The target is a TfoX N-terminal domain-containing protein from unclassified Desulfobacterales.

Target sequence: MKSEAVFEGLKDLAQKLGITVSEQNFRRLGVRAKSGFCIVKGKSMFLVDKQSAISEKIEILSSYLATLPTDHIYIIPAIRQRLQLAQKGGKGPESILQLEDSK

Starting binder sequence: PDELIQQIEEAAEQFAEAQQQGDEQQQQQALEKIGEILEKMSKSEVYRAINLLKRKGFKNPIVYRYLYAALVLQ

Predicted starting complex, target first:
């Protein structure tokens, strides 16, 4: 599956979970901002540095989404495999990080 | 006009301190406070808060993420 399609699939999954993925040019303001999740004005968002390589965008978004419960959502096999890879290659082993289940 | 900016600076410092102490609950409380303050801020006030924190050498990428998100939602 092409990287562009993987990233679009991850964004679609995030939207189904109520999370808006927004790609922004972090260099516009001259500060060091880090891509990631936040809640602002009551909205759940995941900000992504637009200038990041596509592989980096996939890694950070899939690593975050892999920590969320998804048993109520259909996830196509290719995206599910990416979430599983993110769990193995990153932080957040699947079993003990139910700490984020409190929302 | 600068009261909200002072409040955001204080909450940002509270978050950074909680991070340093490894206190996850205080981190969440500070982020929630940042979000509440940002809800009341105009776009120009958010820009001014970013510039104030920059001048003070504040270097917390998570706080800047929240400030940036507030600009996107405007």
């Amino acid at each position: 599956m092409k990287s562009e399609a993987v990233f679009e699939g991850l964004k679609d999954l995030a939207q189904k979970l109520g999370i808006t993925v927004s790609e922004q040019n972090f260099r516009r303001l001259g500060v060091r901002a880090k891509s990631g999740f936040c809640i602002v004005k009551g909205k759940s968002m995941f900000l992504v540095d637009k200038q990041s390589a596509i592989s980096e965008k996939i890694e950070i978004l899939s690593s975050y989404l892999a920590t969320l419960p998804t048993d109520h959502i259909y996830i196509i096999p290719a995206i599910r495999q990416r979430l599983q890879l993110a769990q193995k290659g990153g932080k957040g082993p699947e079993s003990i990080l139910q700490l984020e289940d409190s929302k | 006009p600068d009261e909200l900016i002072q409040q955001i600076e204080e909450a940002a410092e509270q978050f950074a301190e909680a991070q340093q102490q490894g206190d996850e609950q205080q981190q969440q409380q500070a982020l929630e406070k940042i979000g509440e303050i940002l809800e009341k801020m105009s776009k120009s006030e958010v820009y001014r808060a970013i510039n104030l924190l920059k001048r003070k050498g504040f270097k917390n990428p998570i706080v800047y993420r929240y400030l940036y998100a507030a600009l996107v939602l405007q």

All structures here are generated by a model, and all effects on binding are predicted by scoring them, with nothing measured.

## Design 1

Problem: In helix 4 of the starting binder, what follows from mutating tyrosine 66 to histidine and leucine 73 to lysine?

Solution: Predicted binding is weaker, so the start remains the working design. His66 keeps the tyrosine's contact with target Cys38. Leu73, however, lies against target Val40, Lys41, Lys43 and Met45, while Lys73 retains only Lys41. A positive charge probably suits this greasy, lysine-flanked patch poorly.

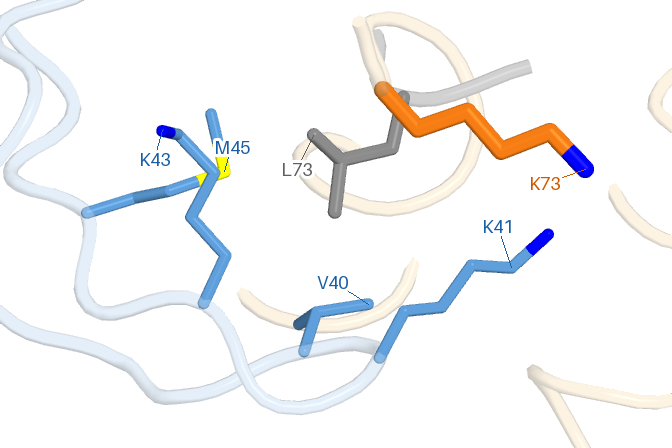
Leucine 73 to lysine, with the old side chain gray, the new one orange, and target Val40, Lys41, Lys43 and Met45 blue. Dashes in these pictures mark polar contacts in a single prediction; only those that persist from model to model count as bonds in the text.

## Design 2

Problem: How does the binder fare with lysine 54 to serine in helix 3 and alanine 69 to phenylalanine in helix 4?

Solution: It scores far below the working design. Lys54 hydrogen-bonds to the backbone of target Leu29 and rests on Gly30 and Val31; serine only grazes Val31. Phe69 reaches beyond alanine's partners, target Val40 and Leu47, but binder Val72 and Leu73 lose target Met45. The ring may crowd out its neighbours, though either mutation could be responsible.

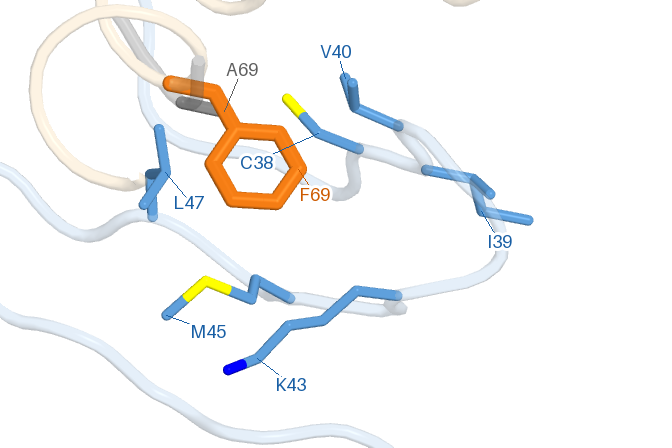
Alanine 69 to phenylalanine among target Cys38, Val40, Met45 and Leu47.

## Design 3

Problem: What is the effect of asparagine 60 to glutamate, in a binder loop, with tyrosine 66 to serine?

Solution: The pair is predicted to be harmful. Position 60 gives up a faint contact with target Arg32. Ser66 trades the ring's packing against target Cys38 for a hydrogen bond to the Ile39 backbone, and binder Pro61 loses its backbone bond to target Lys34. The new polar contact apparently cannot repay these losses.

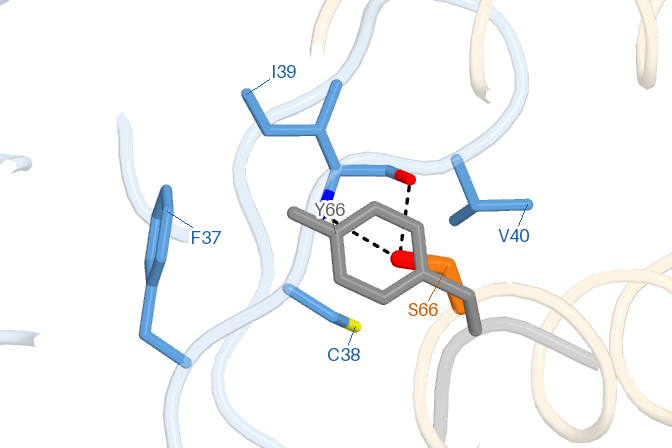
Tyrosine 66 to serine beside target Phe37, Cys38, Ile39 and Val40.

## Design 4

Problem: What happens when the binder takes leucine 38 to lysine in helix 2 and tyrosine 47 to glutamate in helix 3?

Solution: By the model, it is far less likely to bind. Leu38 brushes target Val40 and Lys41, and Tyr47 leans on target Leu29. The variant cannot be placed reliably, so its contacts are unknown. Charges at these largely nonpolar positions might disturb the binder's own helix packing.

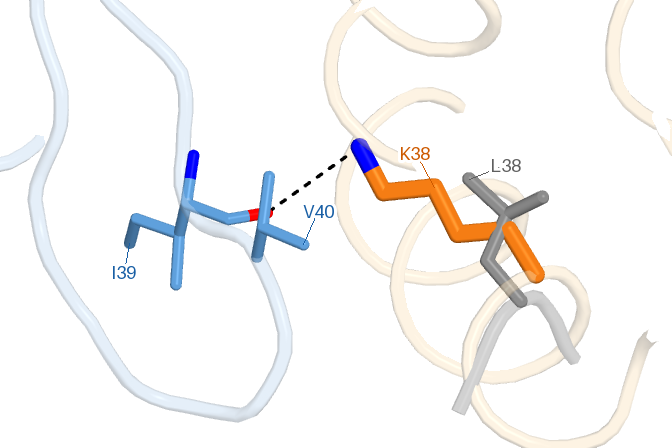
Leucine 38 to lysine near target Ile39 and Val40.

## Design 5

Problem: Where does a binder with lysine 54 to asparagine and, in helix 4, alanine 70 to tyrosine score?

Solution: Below the working design. Asn54 keeps target Val31 but loses Gly30 and the hydrogen bond to Leu29. Tyr70 settles against target Val40 and Lys41, which alanine hardly reaches, while binder Ala69 loses Val40. Either the shorter reach at 54 or the bulk at 70 could be the cost.

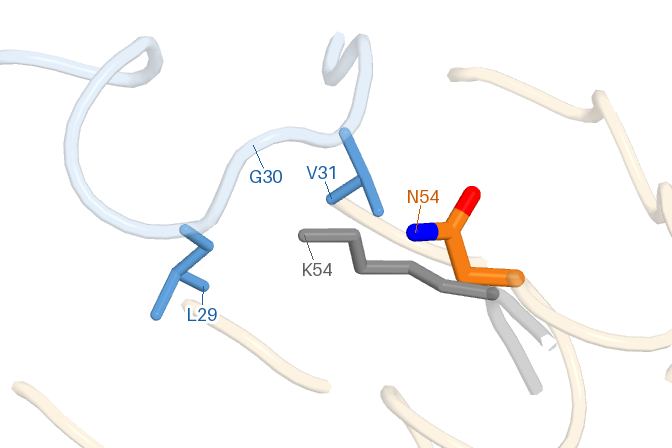
Lysine 54 to asparagine beside target Leu29, Gly30 and Val31.

## Design 6

Problem: What comes of aspartate 2 to asparagine in binder helix 1 and tyrosine 68 to isoleucine in helix 4?

Solution: Predicted binding is stronger, and this becomes the working design. Position 2 has no lasting target contact, making 68 the likelier cause. Isoleucine gives up a hydrogen bond to the backbone of target Asn25, keeps Gln24, Phe26 and Leu29, and adds Leu47. Binder Leu71 also picks up target Leu29 as binder Tyr47 leaves it. A compact, branched hydrocarbon seems to fit this mostly hydrophobic patch better.

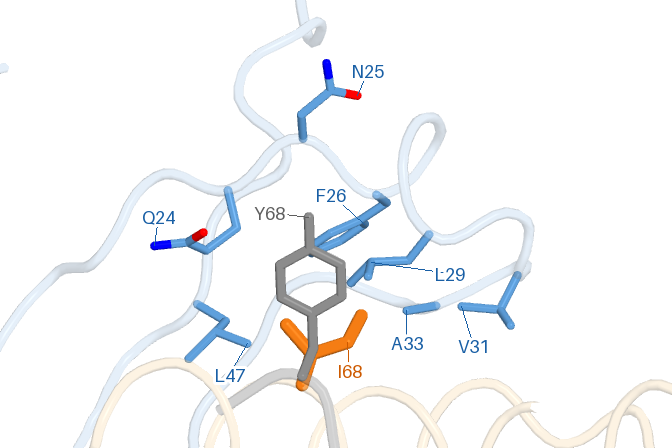
Tyrosine 68 to isoleucine among target Gln24, Asn25, Phe26, Leu29 and Leu47.

## Design 7

Problem: How do phenylalanine 15 to tyrosine in helix 1 and alanine 30 to isoleucine in helix 2 affect the binder?

Solution: They are predicted to be harmless, but bring no gain and are not kept. Neither position holds a target contact before or after. Binder Leu38 slips off target Val40 at no evident cost.

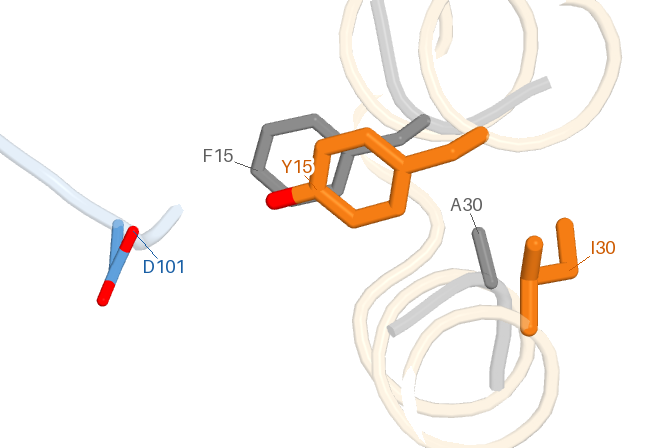
Phenylalanine 15 to tyrosine and alanine 30 to isoleucine, with target Asp101.

## Design 8

Problem: Within binder helix 4, what do tyrosine 64 to phenylalanine and isoleucine 68 to tyrosine do?

Solution: The variant scores below the working design. Phe64 keeps target Val31 and Ala33 and adds Arg32. Tyr68 holds target Phe26 and Leu29 but lacks isoleucine's contacts with Gln24 and Leu47. This supports isoleucine at 68, although removing the hydroxyl at 64 may also matter.

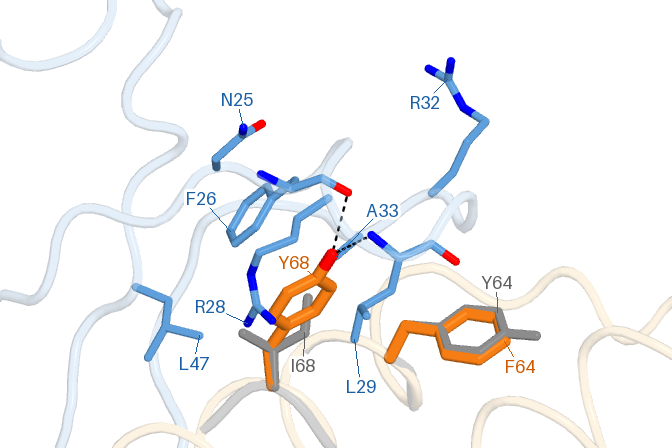
Isoleucine 68 to tyrosine and tyrosine 64 to phenylalanine, near target Phe26, Leu29, Arg32, Ala33 and Leu47.

## Design 9

Problem: What is expected from glutamine 27 to serine in binder helix 2 with alanine 70 to proline?

Solution: Predicted binding is much weaker. Gln27 has no regular target partner, Ala70 only skims target Val40 and Lys41, and the variant yields no trustworthy placement. Proline lacks the backbone amide hydrogen that a helix needs, so it plausibly distorts helix 4, which carries most of the interface.

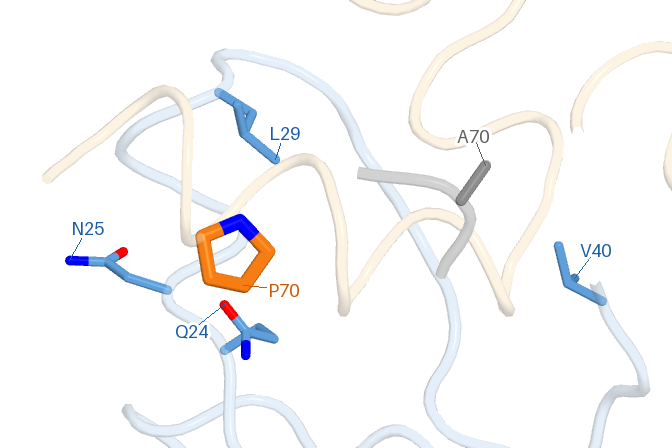
Alanine 70 to proline, laid onto the earlier design's pose, with target Gln24, Asn25, Leu29 and Val40.

## Design 10

Problem: How does the binder respond to glycine 35 to alanine in helix 2 and proline 61 to glycine early in helix 4?

Solution: The pair is predicted to be helpful, and both join the working design. Ala35 gains a light touch on target Ile39. Gly61 sheds proline's packing against target Ala33 and Lys34 but keeps the backbone hydrogen bond with Lys34, and binder Ile68 adds target Val31. Glycine may let helix 4 settle more comfortably, or alanine may steady helix 2; the two effects are not separated.

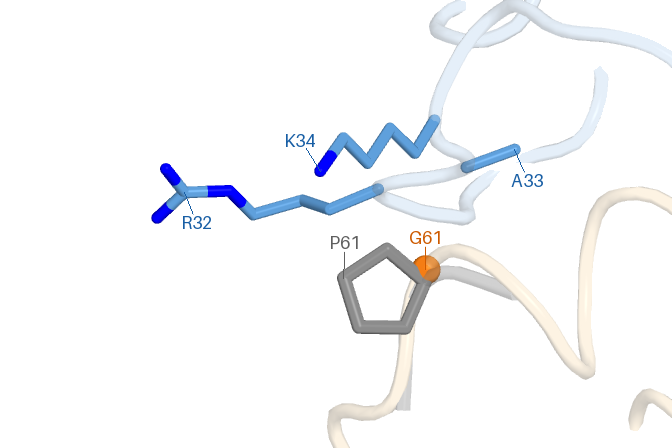
Proline 61 to glycine beside target Arg32, Ala33 and Lys34.

## Design 11

Problem: What if the binder now takes glycine 61 to proline and isoleucine 68 to tyrosine?

Solution: It scores far below the working design. Pro61 again rests on target Ala33 and Lys34. Tyr68 loses target Val31 but hydrogen-bonds to Arg28 and the Asn25 backbone. The contacts look richer and do not explain the drop, though it agrees with the earlier results at both positions.

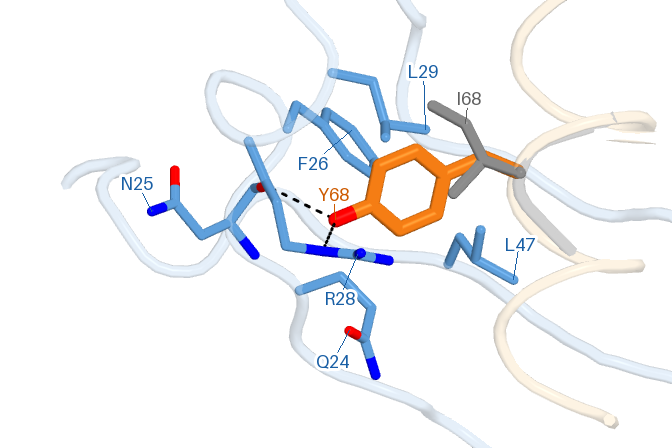
Isoleucine 68 to tyrosine near target Asn25, Phe26, Arg28 and Leu29, with the old binder laid onto the new pose.

## Design 12

Problem: What results from pairing tyrosine 64 to phenylalanine with isoleucine 68 to asparagine in the binder?

Solution: The model makes binding far less likely. Phe64 touches target Val31 and Ala33 just as tyrosine does. Asn68 keeps target Phe26 and Leu47 but loses Gln24, Leu29 and Val31. Asparagine is close to isoleucine in size yet polar, which suggests that this site needs hydrophobic character as well as compactness.

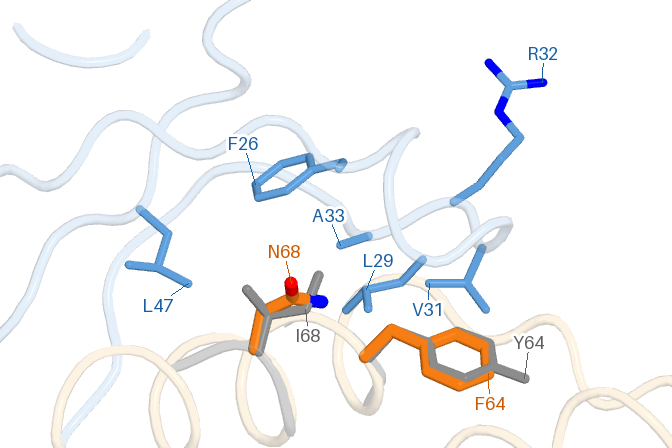
Isoleucine 68 to asparagine and tyrosine 64 to phenylalanine near target Phe26, Leu29, Val31 and Leu47, with the old binder laid onto the new pose.

## Design 13

Problem: How do glycine 61 to phenylalanine and tyrosine 66 to tryptophan, both in binder helix 4, perform?

Solution: They are predicted to be very harmful. Phe61 lies across target Arg32, Ala33 and Lys34 but loses the backbone hydrogen bond to Lys34. Trp66 keeps target Cys38, exchanges Val40 for Ile39 and Leu97, and bonds to the Phe37 backbone. The large rings may shift the binder from its seat, with new contacts failing to compensate.

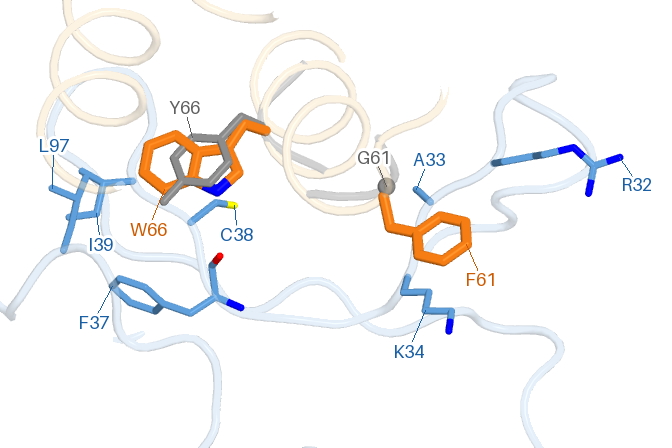
Tyrosine 66 to tryptophan and glycine 61 to phenylalanine near target Lys34, Phe37, Cys38 and Leu97, with the old binder laid onto the new pose.

## Design 14

Problem: What does the model make of a binder with glycine 61 to phenylalanine and alanine 69 to tryptophan?

Solution: Predicted binding is far weaker. Phe61 again lacks the backbone bond to target Lys34. Trp69 adds target Cys38, Lys43 and Met45, while binder Leu73 loses target Val40 and Met45. As in design 2, a ring at 69 appears to displace the end of helix 4, though neither design tests it alone.

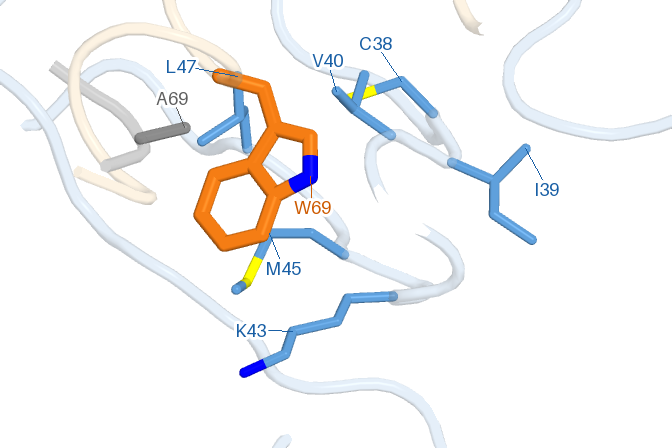
Alanine 69 to tryptophan among target Cys38, Val40, Lys43, Met45 and Leu47.

## Design 15

Problem: What follows from proline 1 to serine at the binder's amino terminus and glutamate 36 to asparagine in helix 2?

Solution: The variant scores above the working design and replaces it. Neither position steadily touches the target in either form, so the contacts offer no explanation. An effect on the binder's own fold or charge is possible.

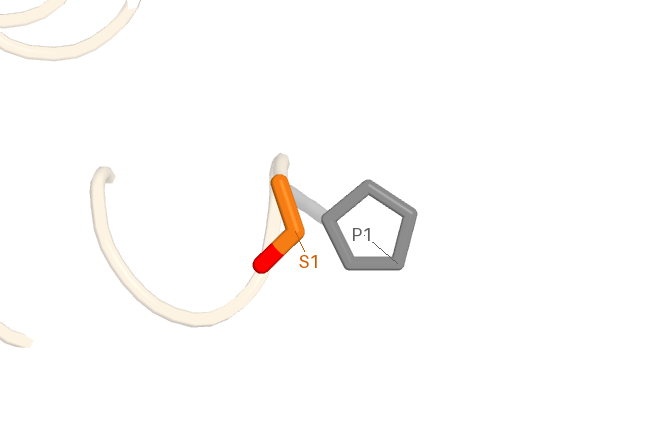
Proline 1 to serine, with no target residue close enough to draw.

## Design 16

Problem: How does the binder do with glutamate 39 to alanine in helix 2 and alanine 70 to glycine?

Solution: Predicted binding is about the same, and the working design stands. Position 39 grazes target Lys41 either way. Gly70 keeps only a faint contact with target Val40, while the backbone of binder Leu73 gains a hydrogen bond to target Lys41. Both original side chains seem peripheral.

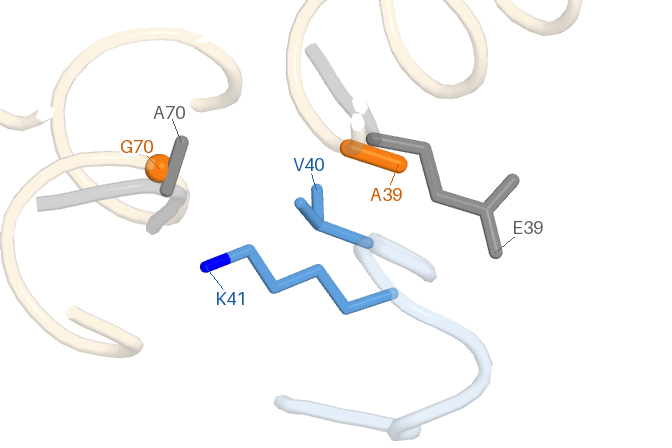
Glutamate 39 to alanine and alanine 70 to glycine beside target Val40 and Lys41.

## Design 17

Problem: In binder helix 4, what is the outcome of arginine 65 to isoleucine with leucine 73 to valine?

Solution: The variant is less likely to bind, by the model. Arg65 hydrogen-bonds to the backbone of target Lys34, Ser35 and Phe37 and lies along Gly36, Cys38 and Leu47. Isoleucine's side chain cannot donate hydrogen bonds and merely rests on target Ala33, Lys34 and Gly36. The shorter Val73 loses target Val40. The missing arginine network is probably the greater cost.

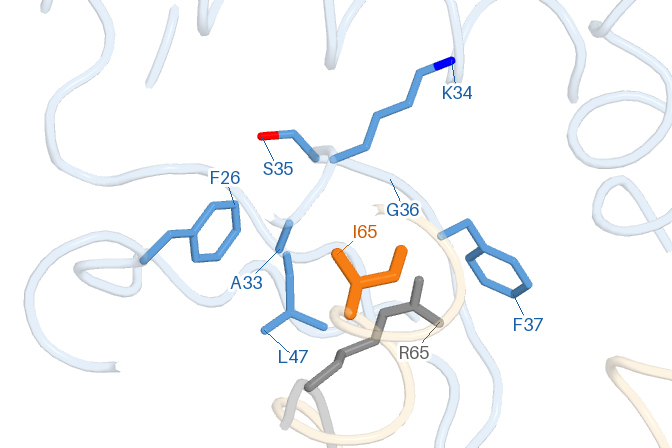
Arginine 65 to isoleucine beside target Lys34, Ser35, Gly36 and Phe37.

## Design 18

Problem: What do glutamine 6 to arginine in helix 1 and leucine 52 to lysine in helix 3 mean for the binder?

Solution: It scores about level with the working design, and the mutations are not adopted. Neither position has a persistent target contact before or after, which may be why the added charges are tolerated.

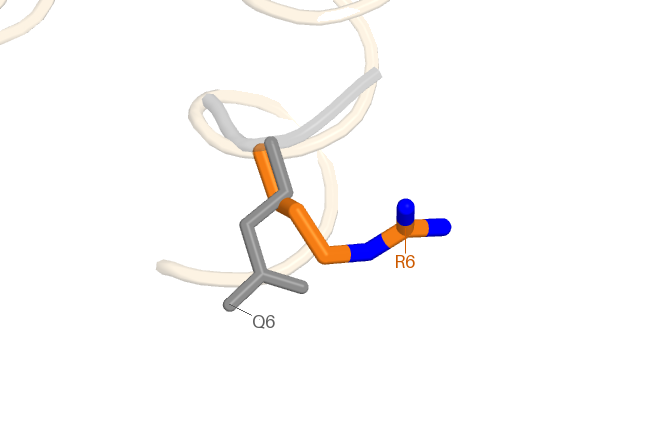
Glutamine 6 to arginine, with no target residue near enough to show.

## What the predictions favor

The best overall is design 15, which scores far above the start and has a confidently predicted interface. It carries proline 1 to serine, aspartate 2 to asparagine, glycine 35 to alanine, glutamate 36 to asparagine, proline 61 to glycine and tyrosine 68 to isoleucine.

Final binder sequence: SNELIQQIEEAAEQFAEAQQQGDEQQQQQALEKIANILEKMSKSEVYRAINLLKRKGFKNGIVYRYLIAALVLQ

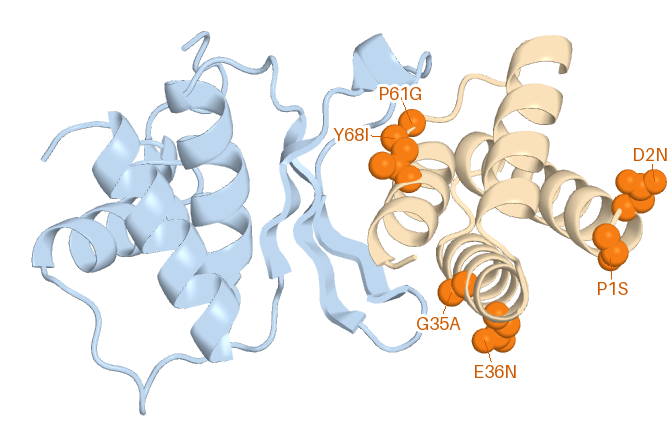
The whole final complex, with the target pale blue, the binder pale orange and side chains that differ from the start as orange spheres.

Because mutations come in pairs, each positional preference is an inference. The predictions favor an intact binder helix 4 that combines hydrogen bonds to the target's backbone with closely fitted hydrophobic packing. Glycine at 61 bonds to target Lys34, and arginine at 65 to target Lys34, Ser35 and Phe37. Isoleucine at 68 suits the patch around target Phe26, Leu29, Val31 and Leu47.

A small alanine at 69 appears to leave room for binder Val72 and Leu73 to reach target Met45. At the flanks, binder Tyr64 covers target Val31 and Ala33, and binder Tyr66 covers target Cys38 and Val40. From the other helices, the long Lys54 reaches target Gly30 and Val31, and the nonpolar Leu38 meets target Val40.

The predictions disfavor binders with rings at 61 or 69, tyrosine or asparagine at 68, loss of arginine at 65, proline at 70, or charges at 38, 47 or 73. Extra contacts alone earn little: the model prefers side chains that fit their own site and leave their neighbours seated.